# Editing a nanobody against a Paenibacillus BIG2 domain-containing protein

The target was a BIG2 domain-containing protein from Paenibacillus, possibly just one domain of it.

Target sequence: MRNHGKKKITVGVEDTRTLRIPLKPGLSVLKCISGNAEVLECTHDRTTVSITGLRPGVTTVCVIIGANGRPAMQLVYAVRVVEQDEE

Starting nanobody, numbered sequentially along the chain: QVQLQESGGGLVQAGGSLRLSCAGSGRTSGIGSVAWFRQAPGKEREFVSSIFLQVGYTVYRDSVKGRFTIARDNAANAVYLQMNSLKPEDTAVYYCAAAEEGGEYGYWGQGTQVTVSS

Predicted starting complex, target first:
């Protein structure tokens, strides 16, 4: 059985991880949306999404892809934010 | 396999309102986005509005912004399009379409006619 959409990422609190988004020609990232802004935040440019951990927890980042402001598809990443050792 | 059924179309005077509904059945749990498209006679089908269901993010074509609202019906497996301040230029067959996560819009309803008279 195939299981699609399982993109899992771990990010430390106060760390940022940048993802290159797989894009068909002519498409770009239009928006990224954090599923819980208390746990993580995200920013994007045309081809990447950057995820910054804020508080330990599990949530998603939804990446909306399209052209000329018209959405064509979305990708969902499951993100776990983990506490880092203070040492 | 997902089936979509539009309802709520009809004839209305300019300045009036209509609410379209897109009801989904079948294996809808994998659907990530619902969109409305429309096609007037002799014209290409055009995007109207979309909603990304997991996050509630919405998109509108410029010509309907401020007049149309897309939203999920919390009580039903449905999405609606509230159309206010209708103009004759909004006359078209309206289609709902759905996309699975990672996919393009591949599920389509049969359409509902909206006619706006002046």

All structures and changes in binding described here were predicted, and none was measured.

## The hydrophobic face of CDR2 and its CDR3 neighbors

The first mutant changed F to I at position 52 in CDR2 and Y to I at position 105 in CDR3. F52 had packed against target I64, P71 and Q74, while Y105 only grazed target P71 and A72. The pair was strongly disfavored by the calculation. No reliable complex emerged, perhaps because branched isoleucine could not replace a broad, flat ring.

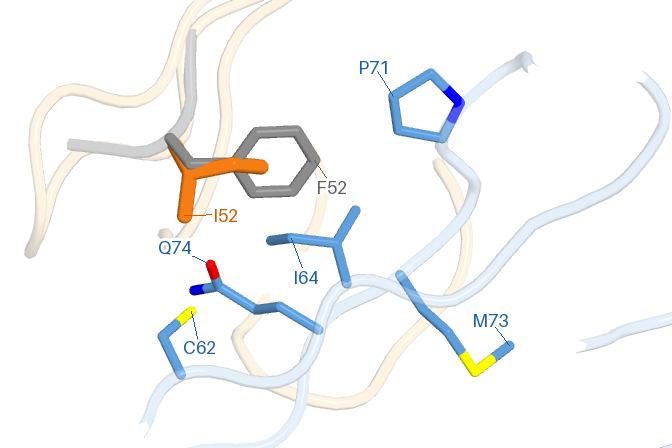
F to I at position 52 near target I64, P71 and Q74, with the old side chain gray, the new one orange and target residues blue. Dashes in these pictures mark polar contacts in a single prediction; some don't hold up in repeat predictions, and the text doesn't count them.

Next came S to N at position 50 and Y to G at position 57, both in CDR2. S50 had brushed target P71, and Y57 had rested on target K31, I33 and I64. The result was a large predicted loss, with no dependable pose. Glycine has no side chain, so it probably left that patch uncovered.

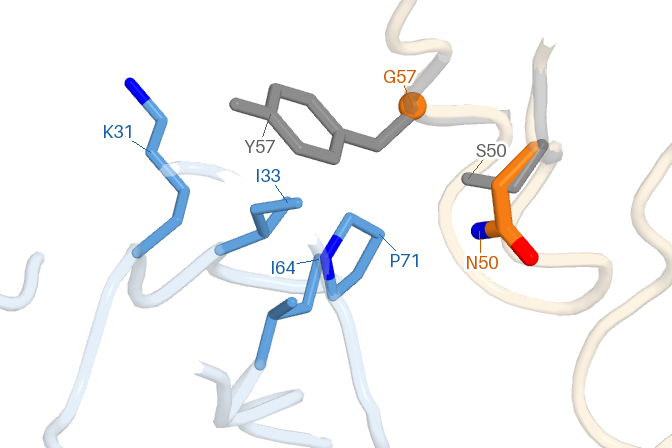
Y to G at position 57 and S to N at position 50, with target K31, I33, I64 and P71.

Another mutant combined S to T at position 50 with F to W at position 52, enlarging two residues that had met target P71. It was computed to be strongly unfavorable, and its placement was uncertain. Tryptophan is still aromatic, but its bulk may have crowded the site, as might threonine's extra methyl group.

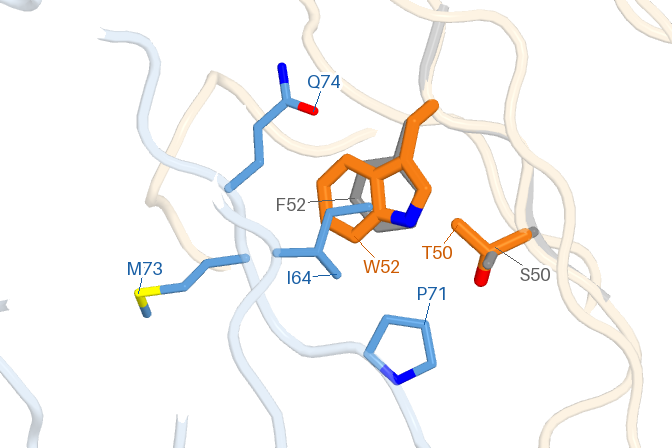
F to W at position 52 and S to T at position 50, with target I64, P71 and Q74.

In CDR3, E to D at position 101 accompanied E to K at position 104. E101 had packed against target V76 and hydrogen-bonded to its backbone, and E104 had formed a salt bridge with target K24. The calculation disfavored this mutant. The shorter D101 still touched V76 but hydrogen-bonded to target Q74 instead. K104 put a positive charge beside target K24, a likely source of repulsion.

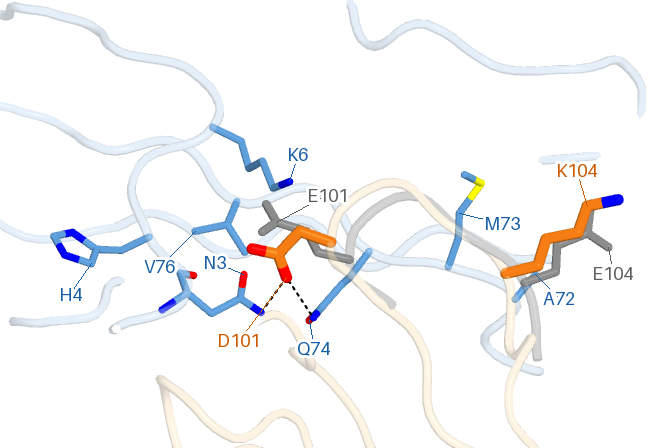
E to D at position 101 and E to K at position 104, with target M73, Q74 and V76.

A single edit, V to T at position 55, altered a CDR2 residue lying against target I33 and C62. A large predicted loss followed, without a trustworthy pose. Threonine replaces one of valine's methyl groups with a hydroxyl, which may have been costly to bury in this particular design.

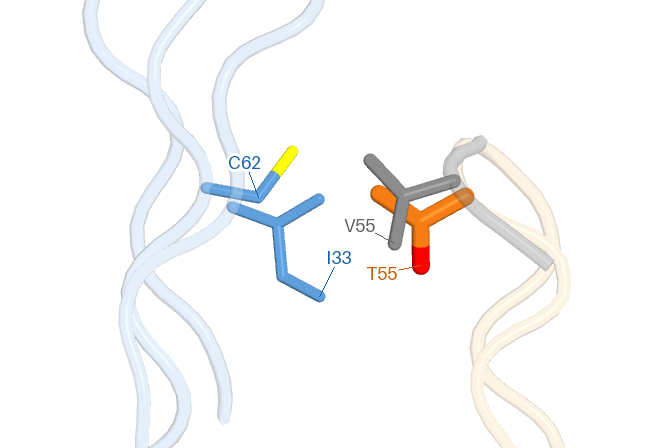
V to T at position 55, beside target I33 and C62.

The next edits were F to L at position 52 and Y to H at position 105. Both rings had met target P71, though Y105 only lightly. The mutant was strongly disfavored by the calculation and could not be placed reliably. Leucine is hydrophobic too, so shape may have mattered at 52, although histidine could have shared the blame.

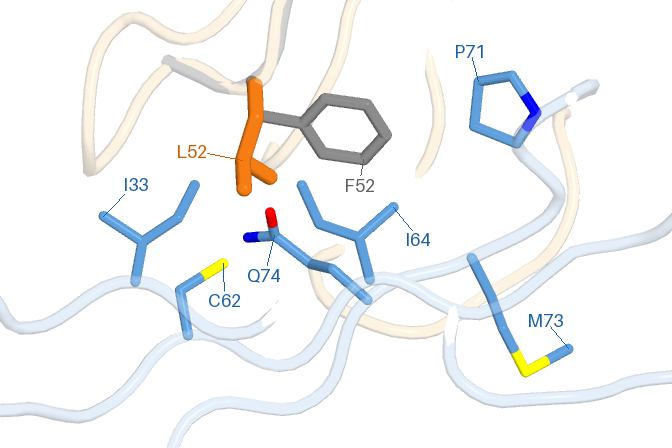
F to L at position 52, near target I64, P71 and Q74.

Two glycines were then replaced: G to L at position 32 in CDR1 and G to Y at position 102 in CDR3. G32 had skimmed target Q74, with which G102 shared a backbone-to-backbone hydrogen bond. This was computed to be unfavorable. Yet L32 reached target V76, while Y102 kept the backbone bond, bonded to the backbone of target P22, and packed against target I65, M73 and L75. The added contacts did not explain the loss; possibly the loops needed glycine's flexibility.

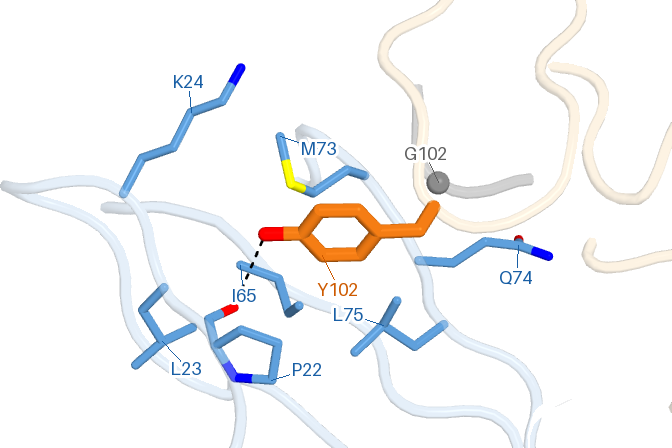
G to Y at position 102, among target P22, I65, M73, Q74 and L75.

F to R at position 52 was paired with E to V at position 104, replacing the ring on target I64, P71 and Q74 and the acid facing target K24. The predicted loss was large, and no convincing complex formed. Putting a charge on a mostly nonpolar patch and removing a salt bridge could both have hurt.

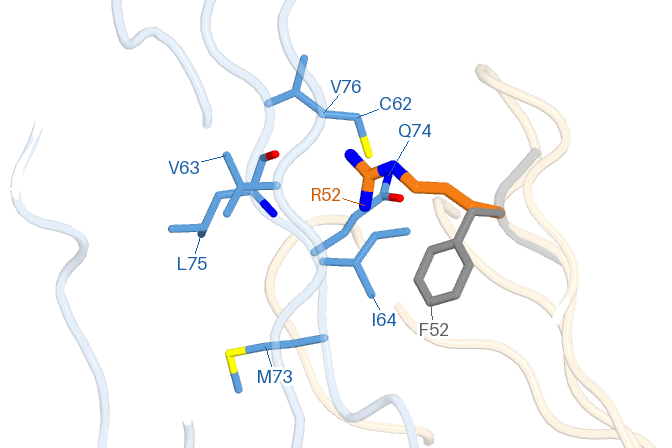
F to R at position 52, near target C62, I64 and Q74.

The following mutant carried Y to L at position 57 and Y to I at position 105. Y57 had covered target K31, I33 and I64, whereas Y105 had hardly reached the target. The calculation strongly disfavored it, leaving the pose unresolved. Leucine may have been too small to span the surface beneath Y57.

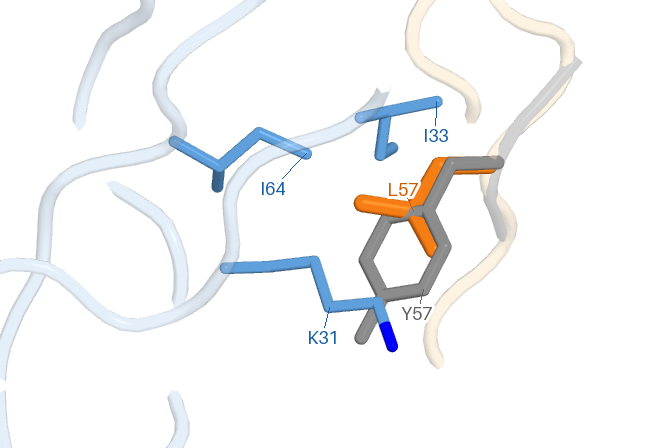
Y to L at position 57, with target K31, I33 and I64.

## The target strands around C62, M73 and V76

Still on the starting design, CDR2 received Q to L at position 54 and V to L at position 55. Q54 had made glancing contact with target T60 and V76, and V55 had sat on target I33 and C62. This mutant was favored by the calculation and became the running best. L54 packed against V76, and L55 added target G35 to valine's contacts. Broader nonpolar packing probably helped, though neither edit was tested alone.

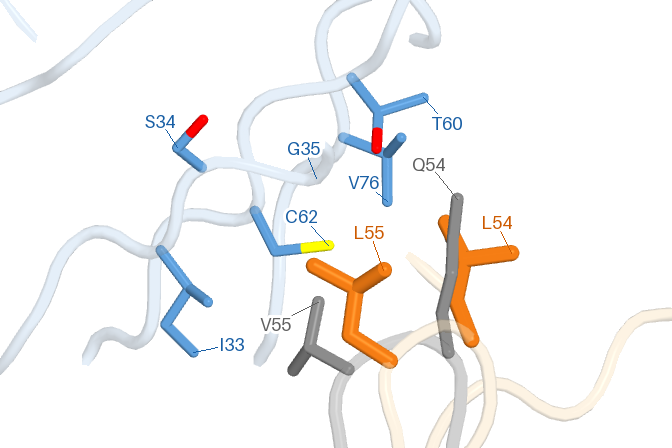
Q to L at position 54 and V to L at position 55, with target I33, G35, C62 and V76.

G to L at position 103 changed a CDR3 residue that had lightly touched target A72 and M73. It gave a predicted gain and joined both CDR2 leucines in the running best. L103 touched the same residues just as lightly, so the contacts offered no clear reason.

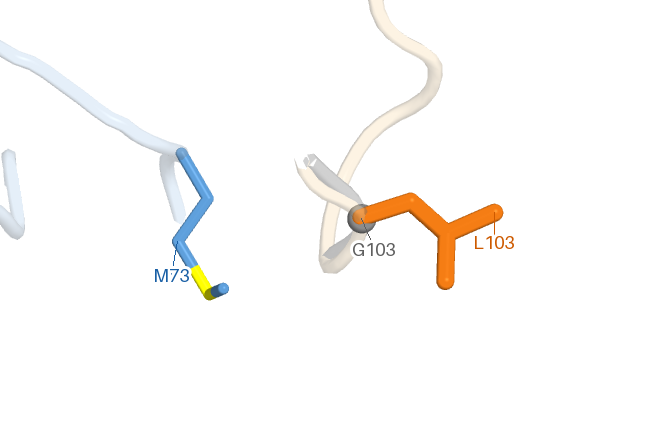
G to L at position 103, beside target M73.

Then came E to I at position 101 and G to N at position 102. In the running best, E101 had a salt bridge to target K7, packing against target Q74, L75 and V76, and its bond to the V76 backbone. G102 still bonded to the Q74 backbone. Predicted binding was essentially unchanged, and neither edit was kept. I101 retained only the V76 packing. N102 preserved the backbone bond, packed against target N3 and L75, and bonded to the backbone of target G5. The edits may have offset each other or each mattered little.

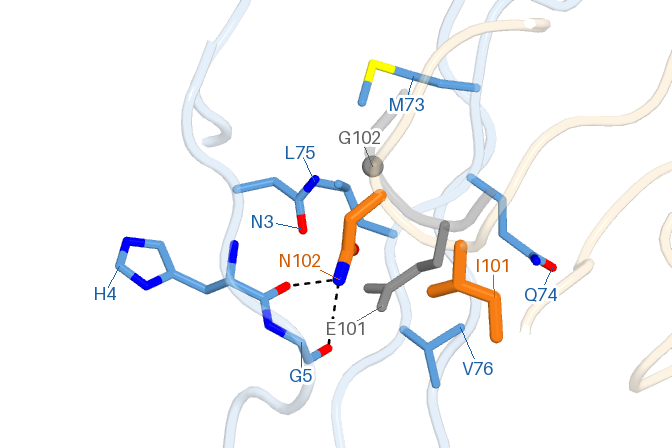
E to I at position 101 and G to N at position 102, with target N3, G5, Q74, L75 and V76.

The next mutant took L to Q at position 54 and E to D at position 101. L54 had by now been lying on target C62 and V76, and E101 had reached both target K7 and V76. The pair was computed to be unfavorable. Q54 kept only C62, while D101 lost the salt bridge and moved its hydrogen bond to target Q74. Either reduced packing or the shorter acid could have been responsible.

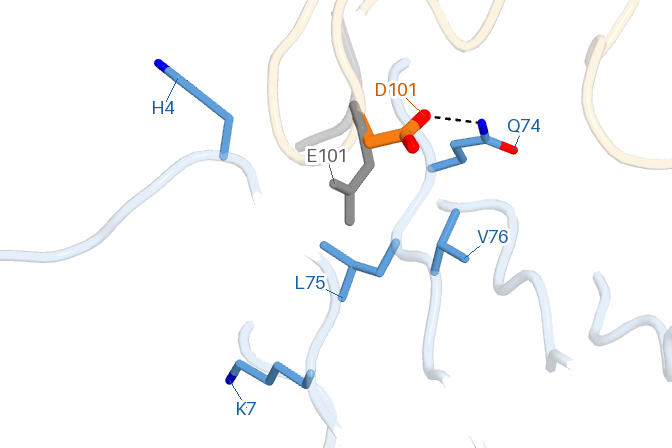
E to D at position 101, with target K7, Q74, L75 and V76.

L to Q at position 55 came with E to Q at position 101, replacing the leucine on target I33, G35 and C62 and the acid paired with target K7. This brought a large predicted loss. Q55 no longer reached G35, and Q101 kept only packing against target V76. A polar amide may have fitted poorly against nonpolar surface at either site.

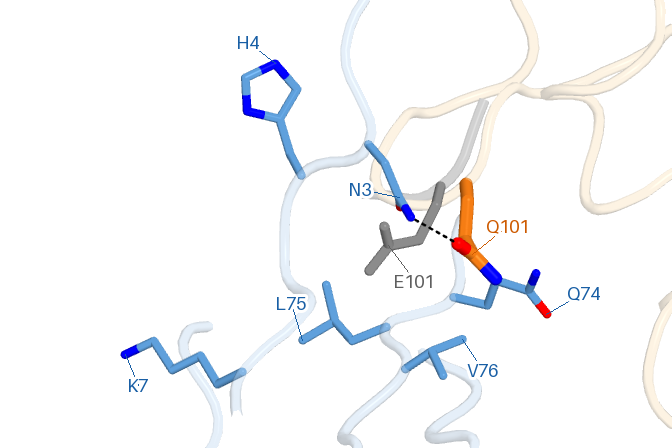
E to Q at position 101, near target K7, Q74 and V76.

## The surfaces around target Q74 and I33

G to S at position 102 was combined with Y to R at position 105. G102 had bonded to the backbone of target Q74, and Y105 packed against target A72 in the running best. The calculation strongly disfavored the pair and gave no secure pose. A less flexible loop or the new charge might have unsettled CDR3.

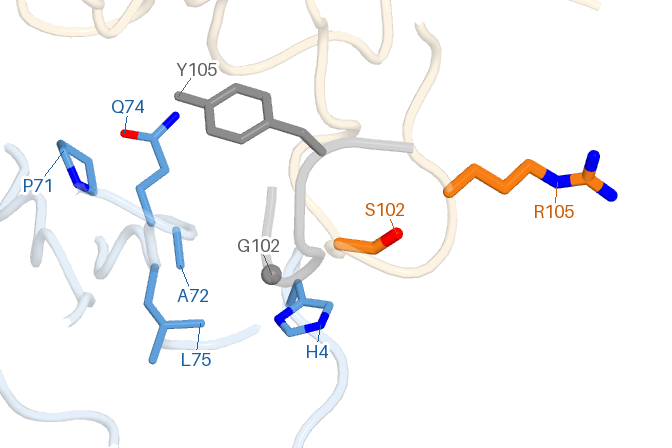
G to S at position 102 and Y to R at position 105, with target P71, A72 and Q74.

L to T at position 55, made alone, shortened the side chain that had covered target I33, G35 and C62. It was computed to be unfavorable. T55 kept I33 and C62 but lost G35. Elsewhere, binder G32 lost a backbone hydrogen bond to target Q74, and binder E101 lost its salt bridge to target K7, suggesting that the effect spread across the interface.

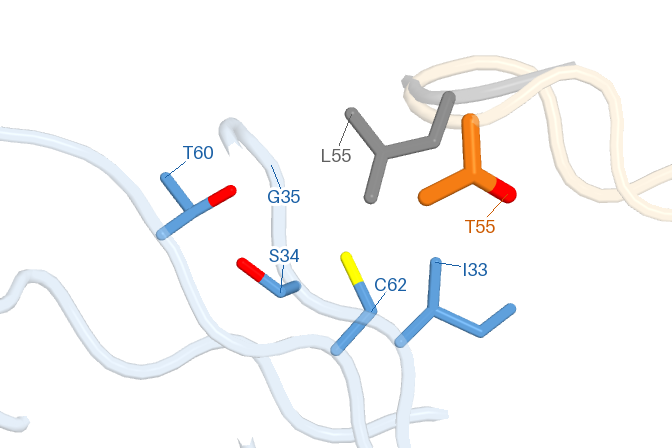
L to T at position 55, with target I33, G35 and C62.

F to D at position 52 was another single edit, replacing the ring on target I64, P71 and Q74. The predicted loss was large, with no credible complex. A small charged side chain probably could neither fill the space nor shed its water cheaply. This isolated the importance of position 52, which the paired edits had only suggested.

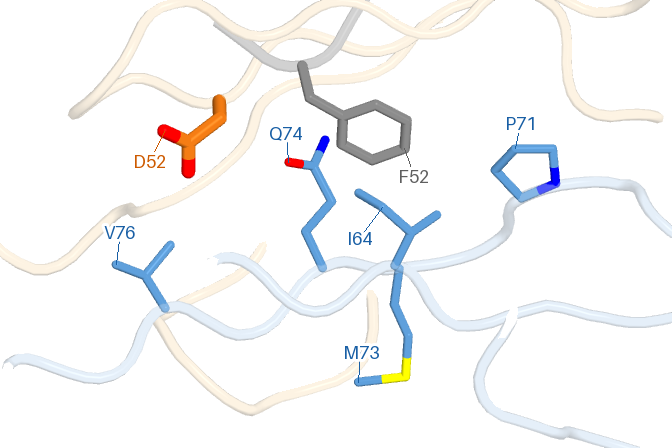
F to D at position 52, with target I64, P71 and Q74.

L to T at position 55 was then joined by E to I at position 101. L55 had touched target I33, G35 and C62, and E101 had engaged target K7, Q74, L75 and V76. The combination was computed to be favorable and became the running best. T55 packed against I33 and C62, and I101 against V76 alone. Binder G32 lost its bond to target Q74, and binder E104 its packing on target M73.

These thinner contacts did not explain the gain. Since threonine alone had been a predicted loss, isoleucine made the difference in this background, perhaps by sparing the cost of partly burying a charge. It had brought no net gain alongside binder L55 and N102, so its value appeared to depend on context.

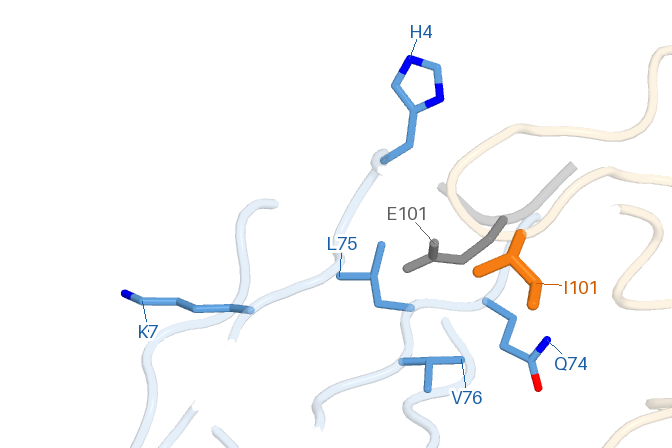
E to I at position 101, with target K7, Q74, L75 and V76.

On that design, G to I at position 32 enlarged the CDR1 residue that had grazed target Q74. It was strongly disfavored by the calculation. I32 packed against Q74 and binder E104 regained target M73, so lost contacts were not the evident cause. A branched side chain may have strained a loop shape that glycine allowed.

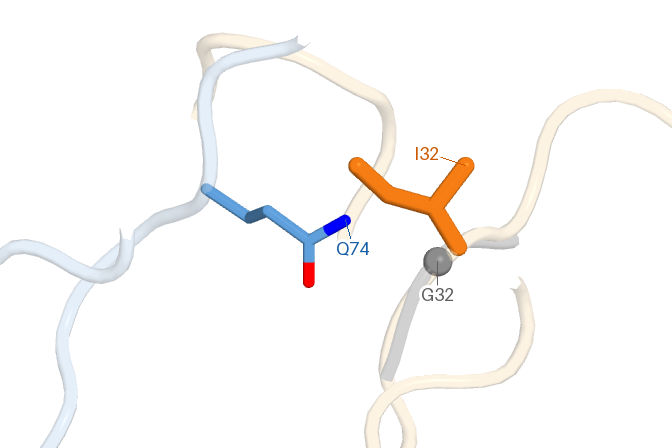
G to I at position 32, beside target Q74.

## The whole interface

The overall best design carried Q to L at position 54, V to T at position 55, E to I at position 101 and G to L at position 103. It showed a large predicted gain over the start, with a confidently modelled interface.

Final sequence: QVQLQESGGGLVQAGGSLRLSCAGSGRTSGIGSVAWFRQAPGKEREFVSSIFLLTGYTVYRDSVKGRFTIARDNAANAVYLQMNSLKPEDTAVYYCAAAEIGLEYGYWGQGTQVTVSS

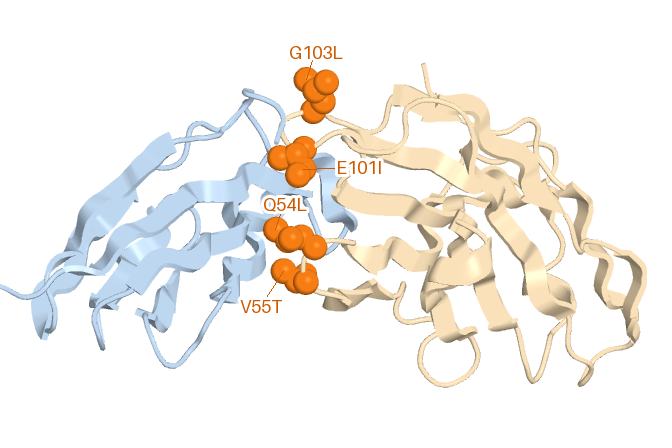
The final complex, with the target pale blue, the binder pale orange and side chains that differ from the start as orange spheres.

The predictions favored a largely hydrophobic binder face across the target's strands. Aromatic F52 lay on target I64, P71 and Q74, and aromatic Y57 on target K31, I33 and I64, while binder F47 and V59, never edited, also met P71. Nonpolar L54 and I101 flanked target V76. Leucine was preferred to glycine at 103 and, in the final model, packed against target H4. Position 55, over target I33 and C62, preferred a nonpolar side chain while E101 was present; threonine was favored only together with I101.

The favored designs also kept G102 with its backbone bond to target Q74, acidic E104 opposite target K24, and Y105 by target A72, although these were only ever edited in pairs. The predictions argued against replacing either CDR2 ring, adding bulk at position 32, or facing target K24 with a positive charge. Extra contacts alone were a poor guide to a predicted gain.